# A nanobody against a family 2 glycosyltransferase

A loop tyrosine stood out at this site on a glycosyltransferase family 2 protein from the Terrabacteria group, offering a binder its ring, hydroxyl and backbone. Every structure and effect described here came from a computed prediction of the interface, and none was measured.

Target sequence: PGVARMMALSRASGELIKALDADDLLTPGALSRDIAVLADPAIDWTTCRVLDLLPDGTTAGFDSDPDEGPIERGAILRHWQRNGYVSSVVAGTLCIRRELLLELGGWMALPASEDTGLILAANACSDGYFIATCGMFYRKWPGQVTKSAAHNDDGERLARMRLIEERAEVMLAGRRCRATPSRTDPGSPPGSASGT

Starting nanobody: EVQLVESGGGLVQPGGSLRLSCTTSTSLSSFTLLGWYRQAPGKQRELVASINILGITNYADSMKGRFTISRDNARNTVFLEMNNLTTEDTAVYYCNAKRRLSPRYGEDYWGQGTQVTVSS

In silico complex, binder last:
Amino acid sequence: PGVARMMALSRASGELIKALDADDLLTPGALSRDIAVLADPAIDWTTCRVLDLLPDGTTAGFDSDPDEGPIERGAILRHWQRNGYVSSVVAGTLCIRRELLLELGGWMALPASEDTGLILAANACSDGYFIATCGMFYRKWPGQVTKSAAHNDDGERLARMRLIEERAEVMLAGRRCRATPSRTDPGSPPGSASGT
Amino acid sequence: EVQLVESGGGLVQPGGSLRLSCTTSTSLSSFTLLGWYRQAPGKQRELVASINILGITNYADSMKGRFTISRDNARNTVFLEMNNLTTEDTAVYYCNAKRRLSPRYGEDYWGQGTQVTVSS
């Protein structure tokens, strides 16, 4: 199956890492938009709109996509929790500063959902930006339209979701949050690039 | 087809208690999140409480300490125990079940609702 890949993108913003899957269909300008947004040192990571590319060549979007712009810390986590583990963003579109990726420990060591674990942690402890211009297509196969899960969980899946959720909650509570850049001194370590 | 049937609503005096039940036509383990919502006349539907497949609960701030959500997997039933009710709790209460199909797709199922009326 698809395995997340890293790509260094730009030296002007420091080293940026873009998640890629062998099956991803990036749209024109996707990487350039990531780079442009991350030129702002107050933004730590980006994610972008994805559209399903249907067999008849048309596209379909997701009602839960955020608006263009900054993503409130914890917002992706809360949406995921409130919607039965359905995400408002596509973790496979993550573009993130290399230093932050290393601070977060990279992708979680999980058999699946490792990119979900990373983006939820990044959302909890740093400042992201949603790019509303479509940056990737998910290709849909004929015959995928009707799906029915008799069970959508097993013991391993439950353990995965628990680990992902617990880590993000700890980070949101501030134990490993990246410091907001100080515009006044109290409580903010100097040198962090994160804003609000 | 998934069906949710609520029961247990009714008229109660302020300070009283009610227990709502929601029975599903399929196993509760097929849902990643179960919950109760309510809608008072002229207001938007709002979350009251939810319980996920791991048993983790979430409550709206206004219900803290007064309401308890629980699930009985053997009976395919979700409960809402409501204590210390006030007239502000008067609403139609709806059972909701969410099924995750993929990371970006889910299904929502709703019951028809049960009326709770709190008045002296």

Numbering ran sequentially along each chain, without an antibody scheme. Initially, binder T32 and L33 in CDR1 and K98 and R100 in CDR3 met the target stretch around that tyrosine, Y85. CDR2 rested on the target's helical L158 and R162. Binder R104 lay against target F62 and S87 through V90, with a salt bridge to D65.

## CDR3 beside target D52, and CDR2 at the helix

The CDR3 mutation Y105->R gave a predicted gain. Tyrosine had hydrogen-bonded to target D52 and rested against F62. Arginine kept the F62 contact, formed a salt bridge with D52 and hydrogen-bonded to the G61 backbone. Its flat, charged tip probably suited an acid beside an aromatic ring. This variant became the incumbent.

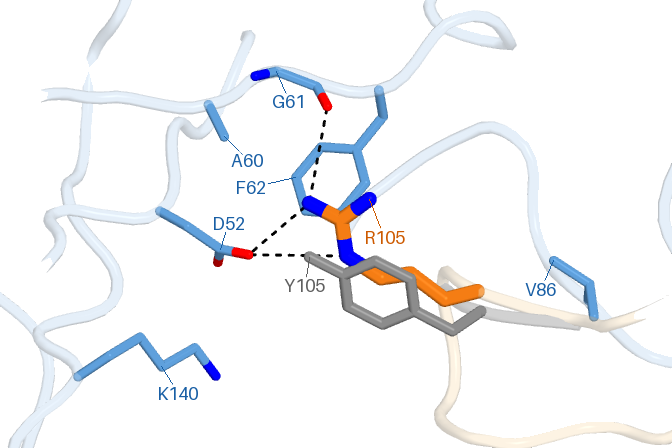
Y105->R, with the old side chain gray, the new one orange, and target residues including D52, G61 and F62 blue. In every panel, a dashed line is a polar contact in that particular model; the discussion ignores those that don't recur across predictions.

With R105->K, the modelled interface deteriorated. Lysine still lay on target F62 but lost the bonds to D52 and G61, and binder R104 lost its packing against target S88. Positive charge alone apparently could not reproduce arginine's geometry, and R105 stayed.

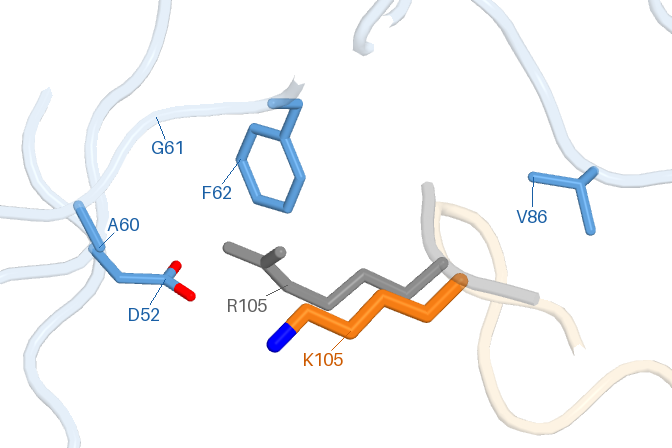
R105->K beside target D52, G61 and F62.

L54->F/R105->G left predicted affinity about level. In CDR2, phenylalanine added target Y85 to leucine's contacts with L158 and R162. Glycine gave up arginine's interactions and only grazed target V86. The ring may have offset that loss, but neither mutation was tested alone, and neither was kept.

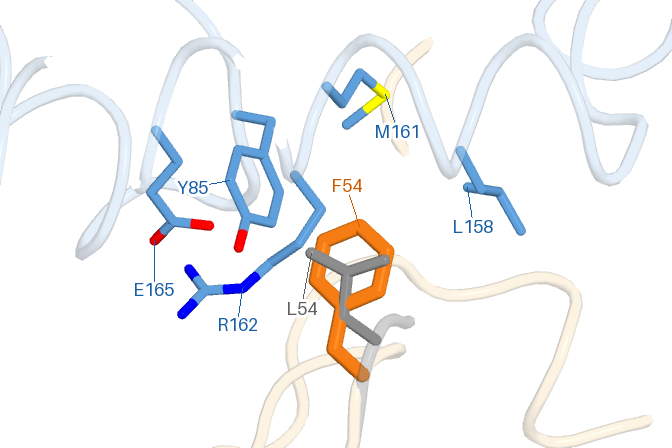
L54->F among target Y85, L158, M161 and R162.

## The target's Y85 loop and the CDR3 flank

T32->H in CDR1 made no appreciable difference to the modelled interaction. Threonine had hydrogen-bonded to the target G84 backbone, whereas histidine merely brushed G84, Y85, A150 and L158. Binder K98 gained contact with G84, perhaps compensating. The incumbent retained threonine.

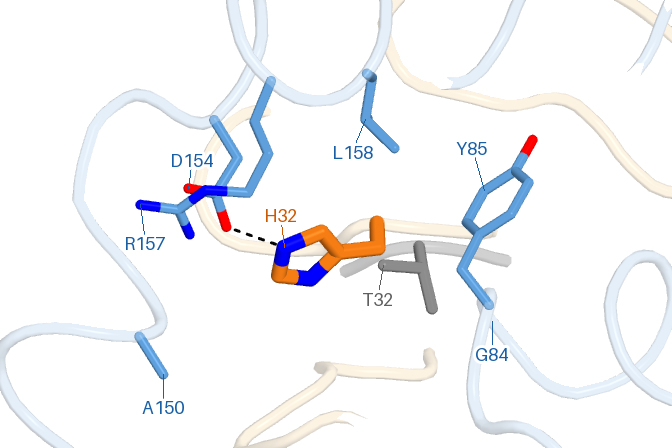
T32->H near target G84, Y85, A150 and L158.

For K98->L/R100->K in CDR3, predicted affinity was higher, and both mutations were carried forward. Leucine exchanged lysine's packing against target N83 for light contact with N83, G84 and V86. K100 preserved arginine's hydrogen bond to the target Y85 backbone. Nearby, binder L33 gained target N83, and binder N52 engaged Y85 and the Q81 backbone. The pair may have let neighboring loops settle closer, though neither mutation could be credited alone.

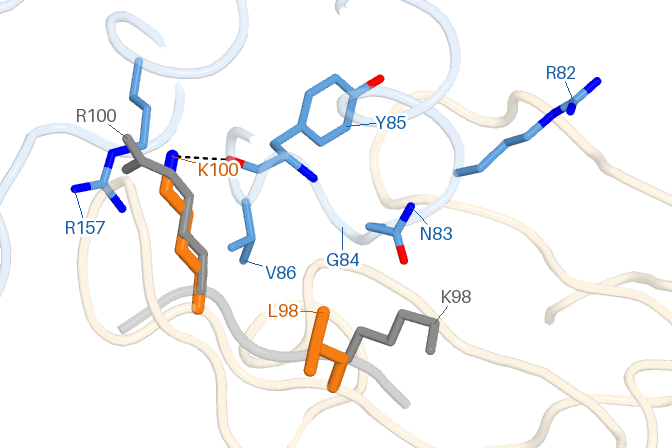
K98->L/R100->K along target N83, G84, Y85 and V86.

The reversion R105->Y produced a predicted loss and was dropped. Tyrosine held target F62 and hydrogen-bonded to D52, but the salt bridge and G61 backbone bond disappeared, consistent with the earlier comparison of these side chains.

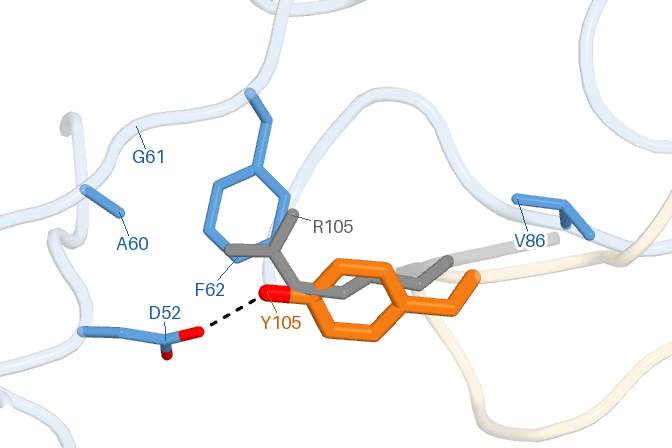
R105->Y next to target D52, G61 and F62.

T32->Y/G106->A made the modelled interaction much weaker. Tyrosine reached target R157 and M161, hydrogen-bonding to the former, but surrendered the G84 backbone bond. In CDR3, alanine skimmed target V86 as glycine had. Histidine had lost the same bond harmlessly, so tyrosine's bulk or reduced flexibility at 106 seemed likelier causes. Both mutations were discarded.

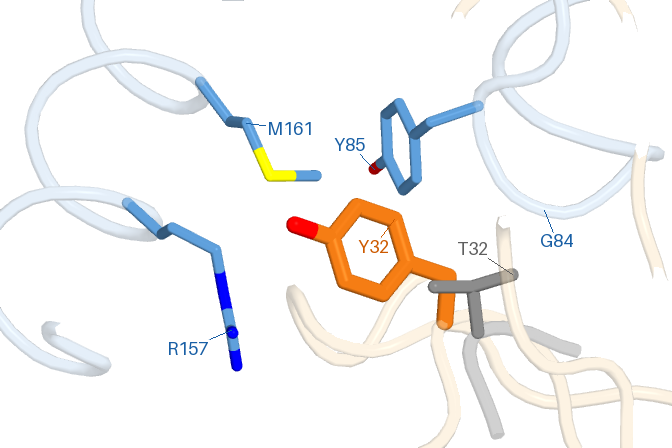
T32->Y with target G84, Y85, R157 and M161.

## CDR2 near target Q81 and R82, and the span of CDR3

N58->D in CDR2 brought neither a predicted gain nor a loss. Aspartate lay against target R82 as asparagine had, forming no salt bridge despite its complementary charge, while binder L33 lost contact with R82. Asparagine remained.

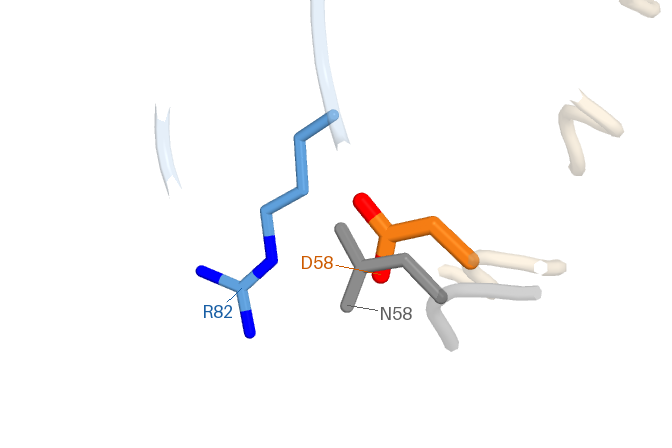
N58->D beside target R82.

After I56->Q, also in CDR2, predicted affinity was essentially unchanged. Glutamine kept isoleucine's packing against target Q81 and added hydrogen bonds to Q81, Y85, E165 and E169. These may only have repaid the cost of stripping water from polar groups. The mutation was not adopted.

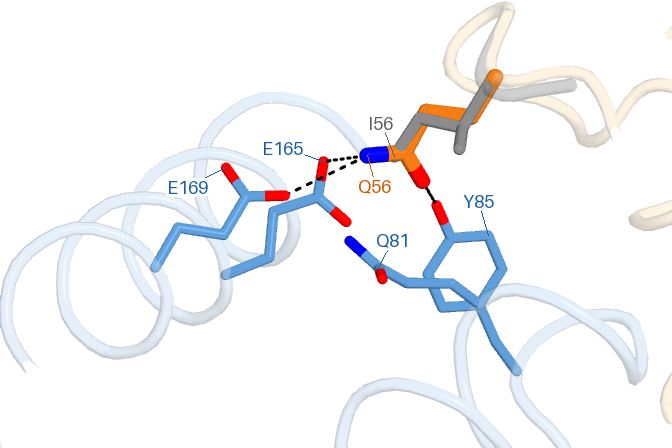
I56->Q among target Q81, Y85, E165 and E169.

With I56->G/R105->G, the modelled interface held steady. Position 56 lost target Q81, position 105 lost D52, G61 and F62, and binder K100 and R104 shed some packing. The contacts did not explain this tolerance, which cautioned against calling the D52 salt bridge essential. The incumbent stood.

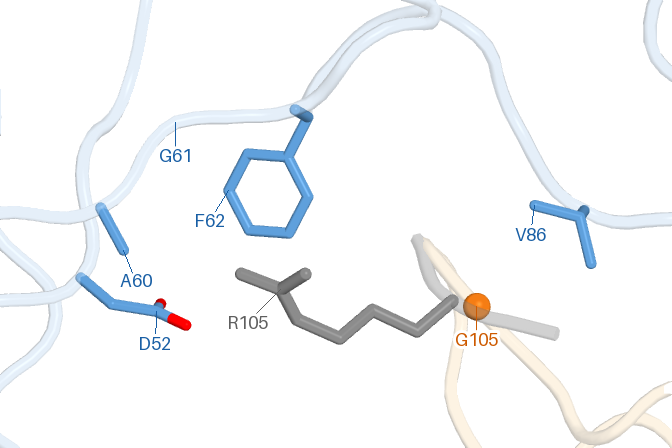
R105->G near target D52, G61, F62 and V86.

The CDR3 mutation S102->D lowered predicted affinity and was set aside. Serine had been in faint contact with target V86, and aspartate only just reached K140. Binder T32 gained target Y85, but K100 lost target V86 and R105 lost its G61 backbone bond, suggesting that the loop had shifted unfavorably.

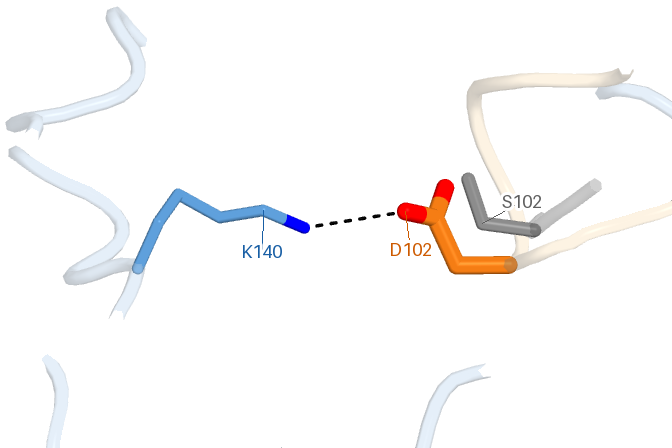
S102->D near target K140.

N58->F/K100->G caused a large predicted loss. In the incumbent, N58 touched target R82, while K100 held Y85 and V86. The variant could not be placed reliably on the target, so its contacts were unknown. Glycine may have loosened CDR3, or phenylalanine may have fitted poorly, and neither was carried forward.

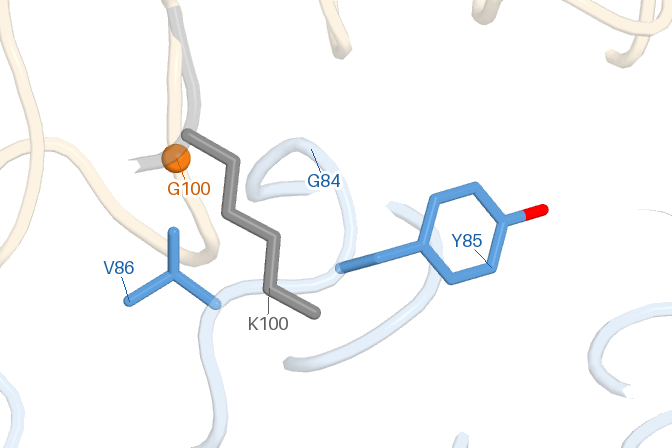
K100->G near target G84, Y85 and V86, with the variant laid onto the incumbent's pose.

## Along the target from Q81 to A91

P103->E in CDR3 improved the modelled interface and entered the incumbent. Glutamate preserved proline's backbone-to-backbone hydrogen bond with target S87, then added packing against V90 and a hydrogen bond to the A91 backbone. Its reach probably let the carboxylate meet a backbone amide unavailable to proline.

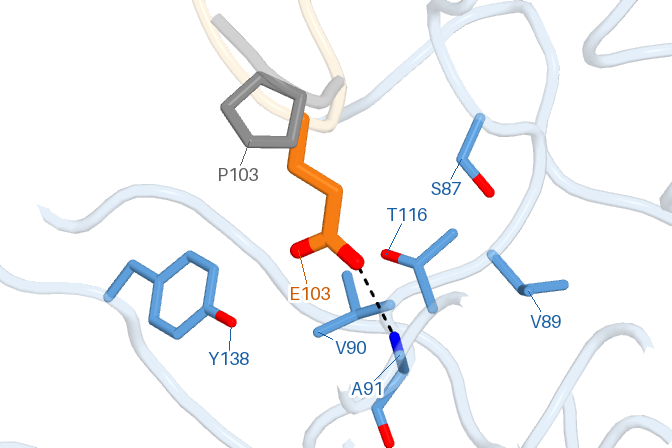
P103->E beside target S87, V89, V90 and A91.

Under L98->Q, the modelled interaction got weaker. Glutamine replaced leucine's glancing contacts with packing against target N83 and a bond to the G84 backbone. However, binder N52 lost its bond to target Q81, and binder L54 lost Y85 and M161. A local polar contact apparently came at the expense of CDR2's fit, and leucine stayed.

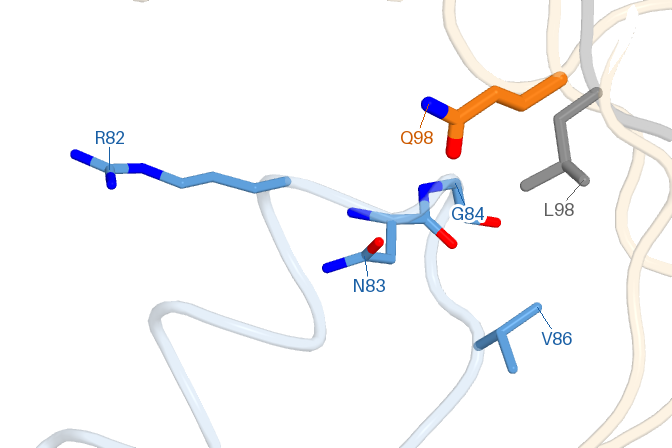
L98->Q next to target R82, N83, G84 and V86.

N52->R in the binder's CDR2 left predicted affinity much as before. Arginine formed a salt bridge with target E165 but gave up asparagine's hydrogen bonds to Q81 and Y85, while binder L33 and I56 lost packing. The exchange appeared to balance out and was not retained.

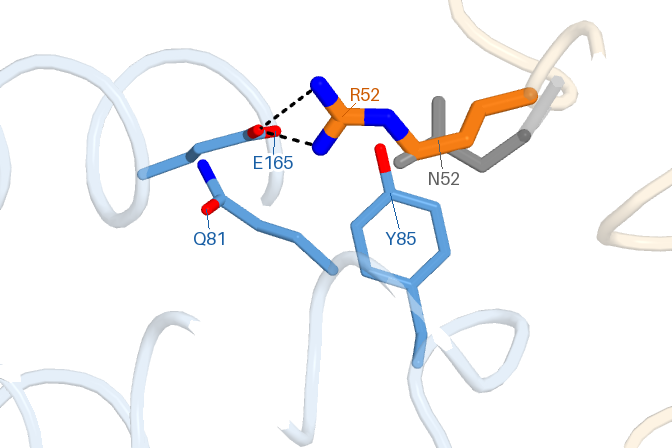
N52->R among target Q81, Y85 and E165.

## Further positions in CDR1, CDR3 and CDR2

S30->I in CDR1 had no evident effect on the modelled interface. Neither residue made lasting contact with the target, so the added hydrophobic surface presumably had nothing to cover. Serine was kept.

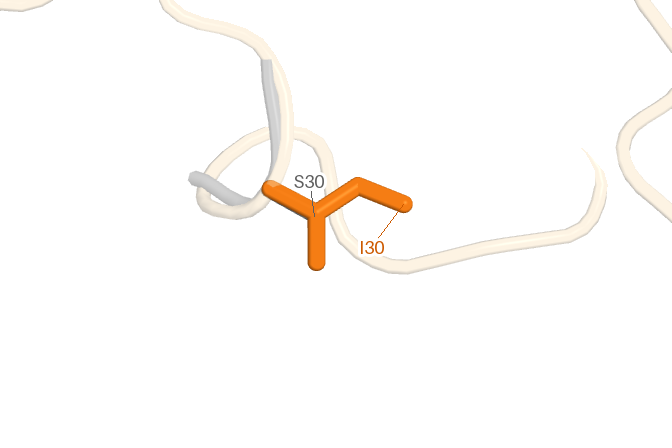
S30->I, with no target residue close enough to be drawn.

For L101->I in CDR3, predicted affinity stayed about the same. Although it followed K100 directly, this position engaged the target steadily with neither isomer, and the incumbent kept leucine.

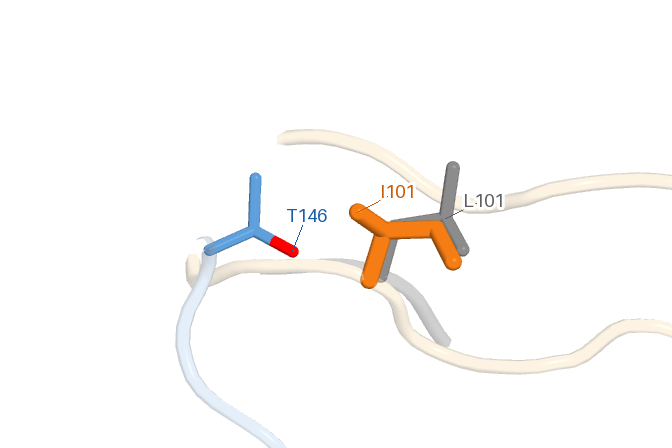
L101->I with target T146.

N58->S in CDR2 was neutral for the modelled interaction and was not taken up. The shorter serine scarcely reached target R82, suggesting that asparagine's packing there contributed little.

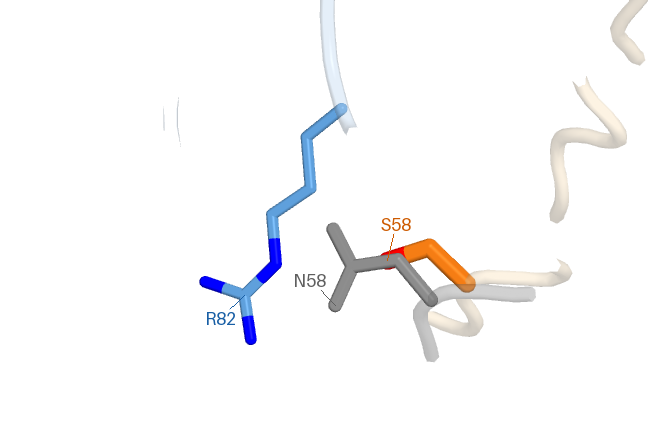
N58->S next to target R82.

## The whole interface

The best design carried K98->L/R100->K/P103->E/Y105->R. It showed a large predicted gain over the start, and its interface was modelled with confidence.

Final nanobody: EVQLVESGGGLVQPGGSLRLSCTTSTSLSSFTLLGWYRQAPGKQRELVASINILGITNYADSMKGRFTISRDNARNTVFLEMNNLTTEDTAVYYCNALRKLSERRGEDYWGQGTQVTVSS

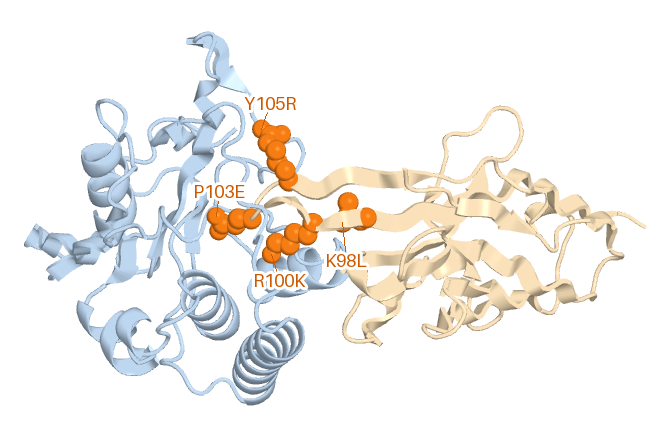
The final complex, with the target pale blue, the binder pale orange and the side chains that differ from the start as orange spheres.

The predictions favored a CDR3 that bonded to the target's loop backbone: glutamate at binder 103 reaching A91, lysine at 100 holding Y85, and arginine at 105 linking G61 with the D52 side chain. Arginine there outperformed lysine and tyrosine, although glycine was tolerated in paired mutations. At binder 98, leucine was preferred to glutamine. Binder R104 made extensive contacts, including the salt bridge to target D65, but was never varied.

Around this core, the favored design placed the binder's small, polar T32 and N52 against the Y85 loop, L33 on target R82 through G84, and hydrophobic I53 and L54 between Y85 and the helix bearing L158. Binder positions 30, 56, 58 and 101 tolerated the single mutations tried, without benefit. The predictions argued against aspartate at 102 and, most strongly, the pairs T32->Y/G106->A and N58->F/K100->G. New hydrogen bonds or salt bridges did not ensure a predicted gain, particularly when neighboring residues lost their contacts.